Researcher: The target is a type II toxin-antitoxin system RelE/ParE family toxin from Cytophagales.

Target sequence: MALQIIWTDEAKEEFRQTVAYLLDAFGDEVTEKHTDKLYHTLETLSQMPFIGKRHAEVPAIRQQVVRPYTVVCYTVVEEFLVVVNLKDSRKGGR

Starting binder sequence: NKYLELALKIIKEFGIDLDDEGLKEVAREVREIIKENSNLSEEEIKMEVIKAVIEALMIEFGL

In silico complex, binder last:
Amino acid sequence: MALQIIWTDEAKEEFRQTVAYLLDAFGDEVTEKHTDKLYHTLETLSQMPFIGKRHAEVPAIRQQVVRPYTVVCYTVVEEFLVVVNLKDSRKGGR
Amino acid sequence: NKYLELALKIIKEFGIDLDDEGLKEVAREVREIIKENSNLSEEEIKMEVIKAVIEALMIEFGL
């Protein structure tokens, strides 16, 4: 049974920043490929939320890498997968 | 109040124990979220409570 995905305001802003960066740095094709990969990963997490690695300091938060640019930080609350942050995977986040 | 119970459950899952003053503050915040979103469905208000609590916790942990 798939969880319903909801996004924090910060995660939405981070997604927008990621898209803007990729468009400027790499153009449409790379950006579209990465966003498709991100959406596919979120769908997988909504069905199997336990596959992300627990955050070392805040274990309620899990992390899933979307190569090469993004780490999805999320948590599960009731029937929801809550996307908390999207971080730059090349630098280990913010 | 089912929304308050939800908020407290989330806070506990993140490892935070509230004293009486903290409990009062969370209750106040939940009441404000309900009031500000009174035109929304119960499910939508639930989503707003979840988002608000998670965002506050992320600030608390500096994430």

Modeller: All structures and binding changes here are computed predictions, unconfirmed by measurement.

Researcher: How would you characterise the binder mutant L6→K/M58→R?

Modeller: Impaired binding is predicted. Binder K6 forms a salt bridge with target E78, but binder K9 loses its own. R58 keeps target V84 and trades I61 for E10 and N85. Either swap could be responsible. The starting binder remains the parent sequence, which only a better mutant replaces.

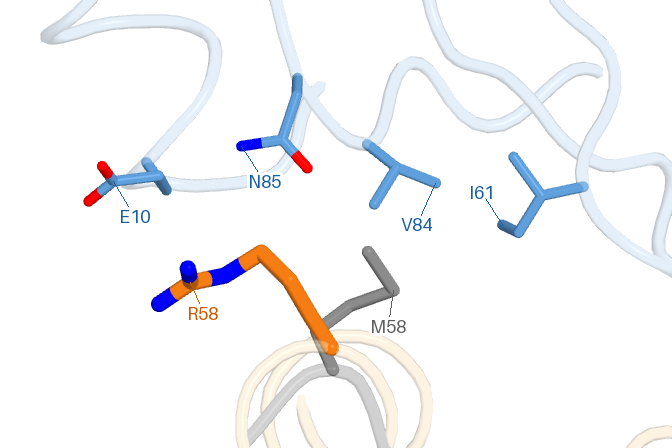
M58→R beside target E10, I61, V84 and N85, with the old side chain gray, the new one orange and target residues blue. These views use one predicted model apiece and draw its polar contacts as dashes; some don't hold up in repeat predictions, and the text doesn't count them.

Researcher: Were the binder to carry F14→M/E55→Q, how would it fare?

Modeller: Likely worse than the parent sequence. F14, in the binder's first helix, lies against target V58, A60, I61 and T75, while methionine reaches only A60 and T75. Q55, in the third helix, keeps the hydrogen bond to target D9's backbone and removes a like charge, so losing the ring seems the likelier cost.

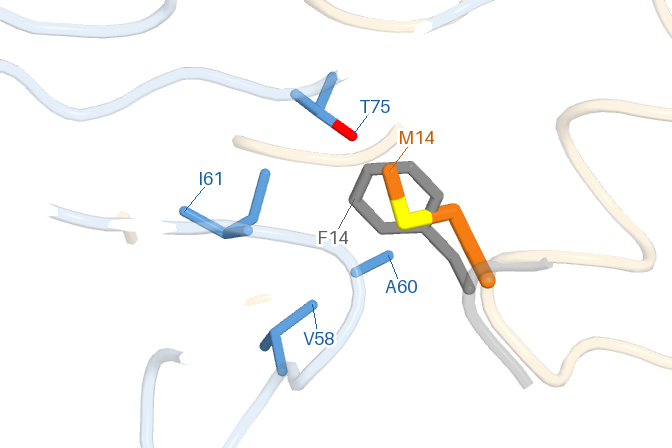
F14→M with target V58, A60, I61 and T75.

Researcher: Is F14→I/I50→V expected to increase affinity?

Modeller: No, a large decrease is expected. Binder I14 retains only target A60, whereas V50, in the third helix, still meets target I6, V77 and F80. A branched side chain probably cannot cover the patch that the ring spans, though both swaps may contribute.

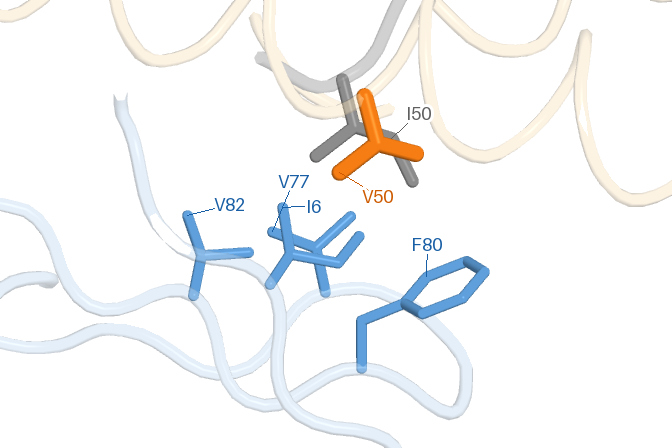
I50→V with target I6, V77, F80 and V82.

Researcher: Would I10→L/I50→V tighten or loosen the grip?

Modeller: Loosen it, by prediction. L10, in the binder's first helix, preserves the contact with target V77. The shorter V50 keeps target V77 and F80 but loses I6, which suggests a less complete hydrophobic fit.

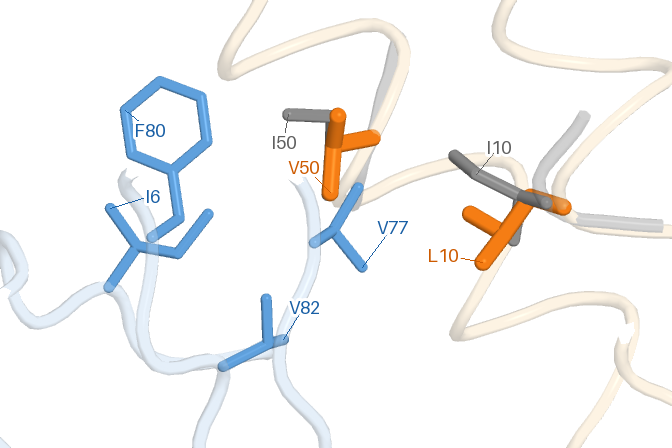
I10→L and I50→V with target I6, V77, F80 and V82.

Researcher: Is F14→V/E55→M a gain, a loss or neutral?

Modeller: A large predicted loss. Binder V14 only grazes target V58 and A60. M55 stays against target T8 but loses the hydrogen bond to D9's backbone. Binder I50 and I54 also lose target I6 and V82 respectively, so the disturbance appears to spread.

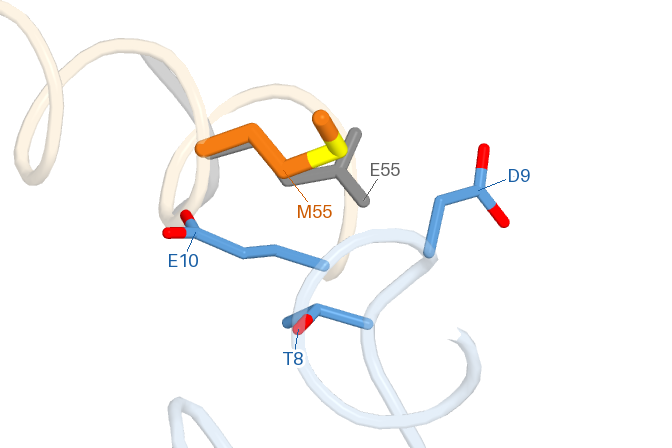
E55→M with target T8, D9 and E10.

Researcher: What affinity change is expected for K9→N/I10→L?

Modeller: A decrease is expected. Neutral asparagine gives up binder K9's salt bridge to target E78 and finds no lasting partner. Binder L10 still meets target V77, making the lost charge pair a plausible cause.

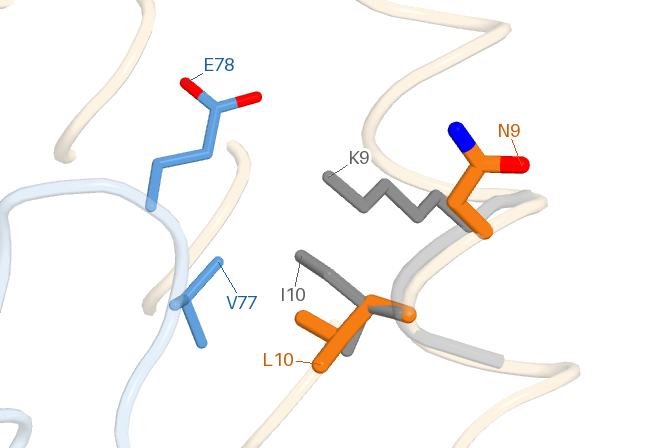
K9→N and I10→L with target V77 and E78.

Researcher: How would you characterise L6→A/I50→F?

Modeller: Predicted binding is severely impaired. Alanine hardly reaches target E78, where binder L6 rests in the parent sequence. The bulky F50 exchanges target I6 for E78, and binder K9 loses its salt bridge. Together the swaps may upset the fit around that target loop.

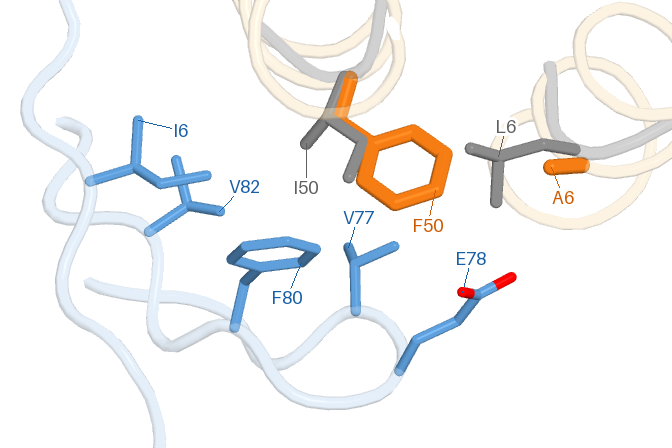
L6→A and I50→F with target I6, V77, E78, F80 and V82.

Researcher: How would a binder carrying K46→Q/I54→E fare?

Modeller: Likely far worse, with no reliable placement on the target. In the parent sequence, K46 forms salt bridges with target E78 and E79, and I54 covers target V82 and V84. Removing that positive charge while putting a carboxylate against valines could explain the result.

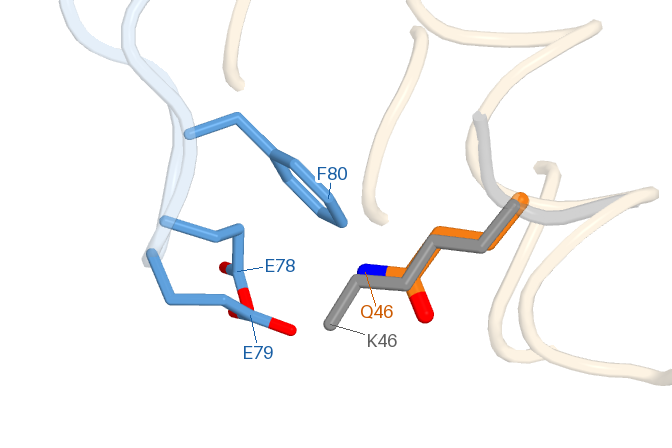
K46→Q overlaid on the parent sequence's pose, with target E78, E79 and F80.

Researcher: Should F14→I/I54→V increase affinity?

Modeller: No, a steep drop is predicted. Binder V54 retains target V82 and V84, but I14 merely brushes target V58 and A60. The contacts point toward the missing aromatic ring.

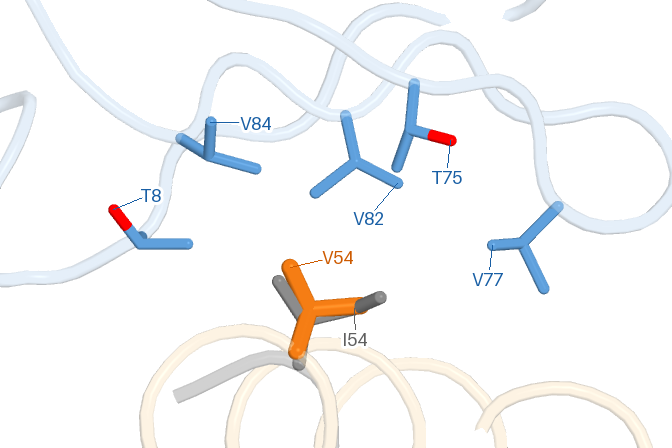
I54→V with target T8, T75, V77, V82 and V84.

Researcher: Would I54→E/F61→W tighten or loosen the hold?

Modeller: It is predicted to loosen greatly. No dependable bound arrangement emerges, so tryptophan's fit at target V58, binder F61's partner, is unknown. Both mutants with binder E54 behave this way, suggesting that target V82 and V84 tolerate a charged neighbour poorly.

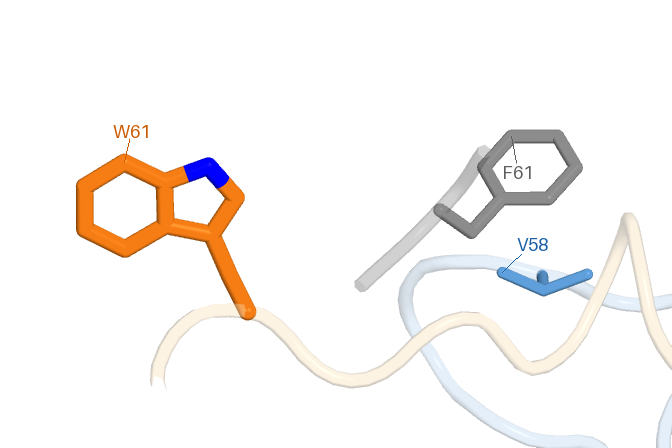
F61→W overlaid on the parent sequence's pose, with target V58.

Researcher: Gain, loss or neutral for F14→G/K46→N?

Modeller: A large computed loss, and the binder's position is uncertain. Glycine removes the side chain covering the patch around target A60, and asparagine cannot form salt bridges with target E78 and E79. Both plausibly matter.

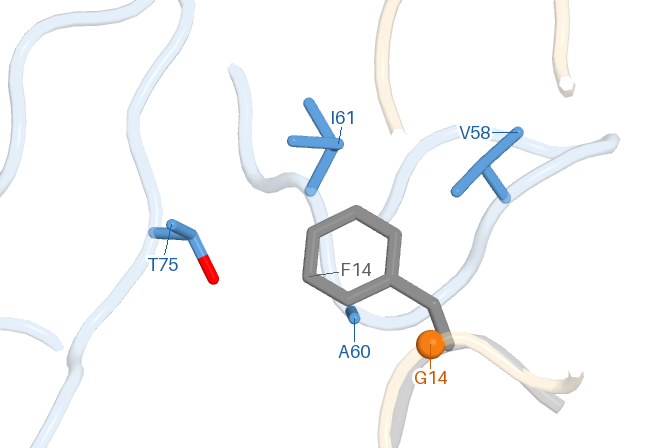
F14→G overlaid on the parent sequence's pose, with target V58, A60, I61 and T75.

Researcher: What is the expected affinity change for Y3→F/F61→L?

Modeller: None to speak of is predicted, so the parent sequence stays. Binder position 3 has no persistent target contact with either ring. L61 meets target V58 as phenylalanine does, so another sizeable hydrophobic residue seems adequate there.

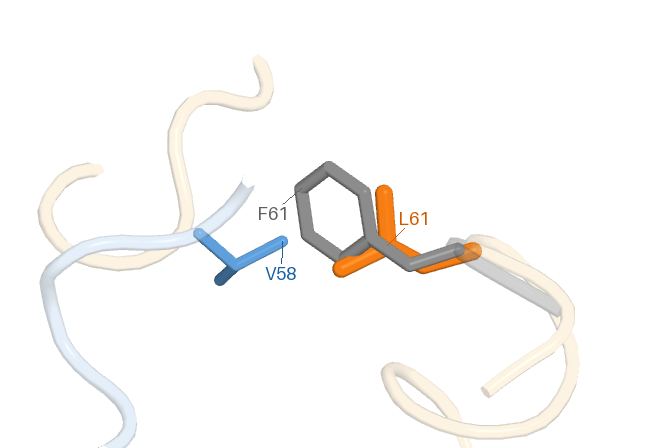
F61→L with target V58.

Researcher: What is the binding outcome of L6→R/L63→Q?

Modeller: Greatly impaired binding is predicted. Binder R6 pairs with target E78 while binder K9 loses that salt bridge, as happens with K6, so the added charge seems only to displace a partner. At the binder's tail, polar Q63 gives up leucine's contact with target V58.

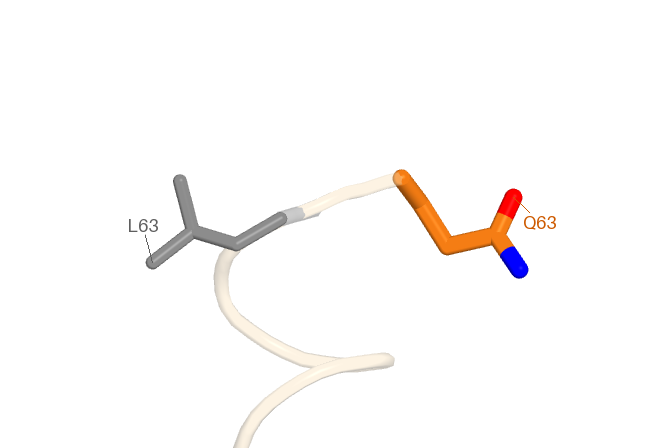
L63→Q, with the old binder overlaid on the new pose.

Researcher: How would E55→I/F61→S fare against the parent sequence?

Modeller: Likely worse. Binder I55 keeps target T8, but its side chain cannot hydrogen-bond to D9's backbone, and little S61 scarcely reaches target V58. Binder F14 also loses target T75, and binder I50 loses target I6. These losses may add up.

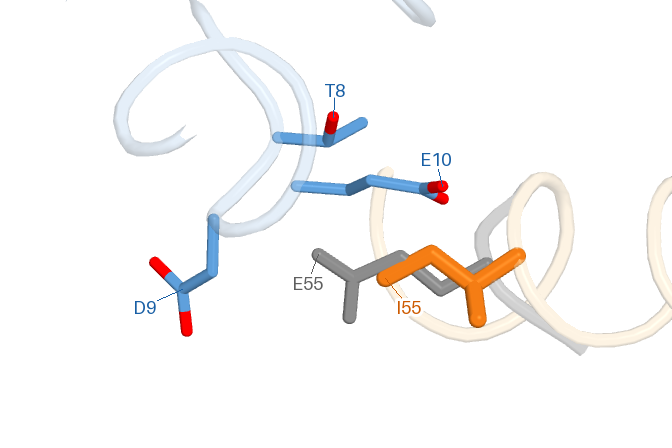
E55→I with target T8, D9 and E10.

Researcher: Is E13→L/I54→T expected to raise affinity?

Modeller: No, a large decrease is expected. Binder position 13 only skims the target either way. T54 keeps target V84 but loses V82, and binder F14 loses target T75. Despite new contacts elsewhere, a hydroxyl probably suits this hydrophobic strand poorly.

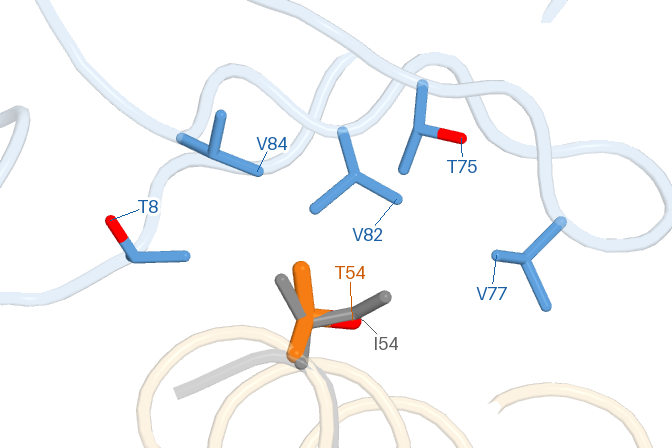
I54→T with target T8, T75, V77, V82 and V84.

Researcher: Would L6→Y/E55→T tighten or loosen the grip?

Modeller: The modelled grip loosens. Binder Y6 rests on target E78 as leucine does, but T55 hardly reaches target T8 and loses the hydrogen bond to D9. Binder F14 and I50 lose target T75 and I6 respectively, which may contribute.

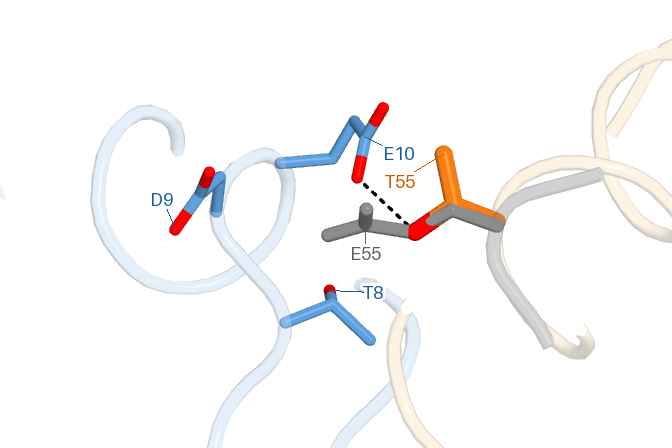
E55→T with target T8, D9 and E10.

Researcher: Would you label E44→D/M58→R a gain, a loss or neutral?

Modeller: A predicted gain, and this becomes the parent sequence. Binder position 44 has no stable target contact before or after. R58 leaves target I61 and lies along E10, V84 and N85, while binder E55 loses its hydrogen bond to target D9 and sits near E10. Arginine's long chain and positive tip may suit a hydrophobic patch with an acidic edge. That casts suspicion on K6 in L6→K/M58→R, although an indirect benefit from D44 remains possible.

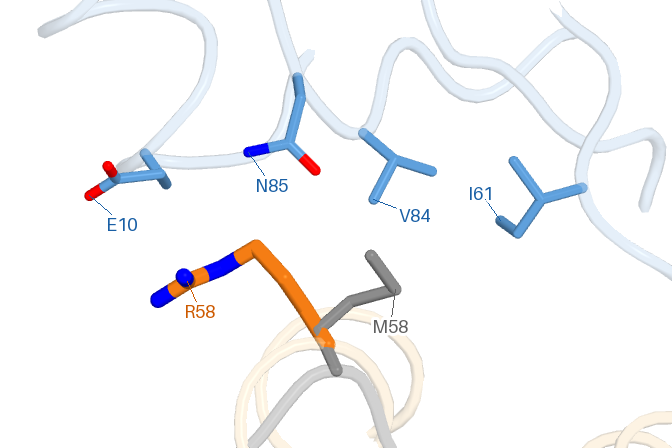
M58→R with target E10, I61, V84 and N85.

Researcher: What affinity change is expected for I16→G/I50→V?

Modeller: A large predicted decrease from the new parent sequence. Binder V50 loses target I6, while loop position 16 has no regular target partner either way. The contacts alone do not explain so large a drop; glycine might destabilise the binder's loop.

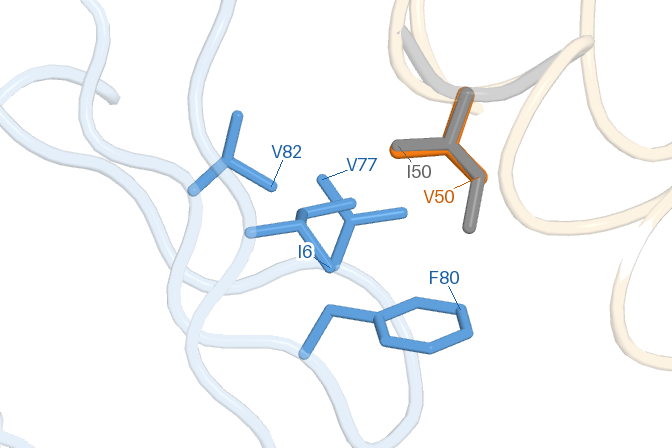
I50→V with target I6, V77, F80 and V82.

Researcher: How would you characterise K51→I/I54→V?

Modeller: Improved binding is predicted, and both swaps are kept. Binder K51 sits near the like-charged target K12, whereas I51 rests against target I6, which binder M47 relinquishes. V54 keeps target V82 and V84 and trades T8 for T75. Less repulsion and a better hydrophobic fit may explain it, but neither swap is isolated.

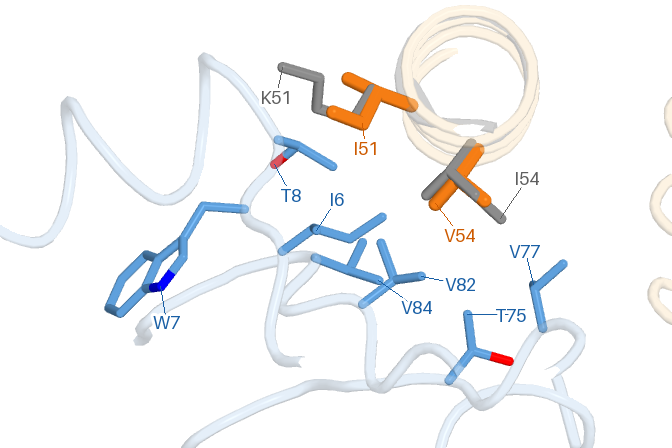
K51→I and I54→V with target I6, W7, T8, T75, V77, V82 and V84.

Researcher: Which design is best overall?

Modeller: The one carrying E44→D/K51→I/I54→V/M58→R. It is predicted to bind better than the starting binder, with a confidently modelled interface.

Final sequence: NKYLELALKIIKEFGIDLDDEGLKEVAREVREIIKENSNLSEEDIKMEVIIAVVEALRIEFGL

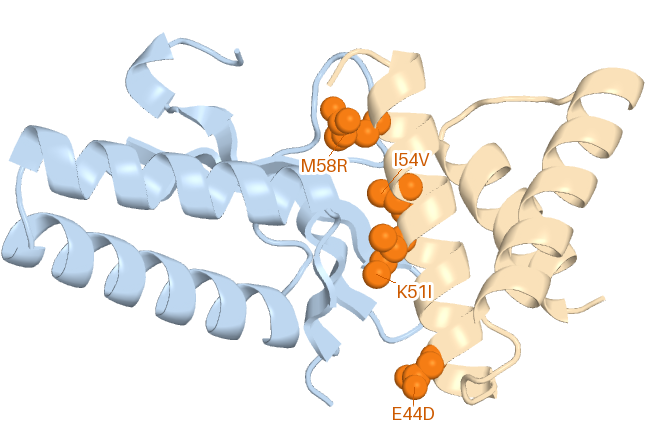
The final complex, with the target pale blue, the binder pale orange and side chains that differ from the start as orange spheres.

Researcher: What does this target want from a binder?

Modeller: The predictions favor a hydrophobic centre with positive charges beside the target's acidic edges, though paired swaps make each preference an inference. Binder F14 supplies a broad ring over target V58, A60, I61 and T75, and every mutant replacing it fares worse. The same holds for binder I50, which covers target V77 and F80, and binder I10, which meets V77. The best design adds I51 against target I6 and uses a small branched hydrophobic residue at 54 against target V82 and V84. Near the binder's tail, phenylalanine or leucine suits 61, and leucine suits 63.

Around that centre, the predictions favor binder K9 and K46 by the target's E78 and E79 loop, and binder R58 by target E10. They disfavor mutants with polar or charged residues at binder 54, smaller side chains at 14, valine or phenylalanine at 50, an extra positive charge at 6, or polar residues at 61 or 63. Mutants replacing binder E55 also fare worse, although the best design does without its hydrogen bond.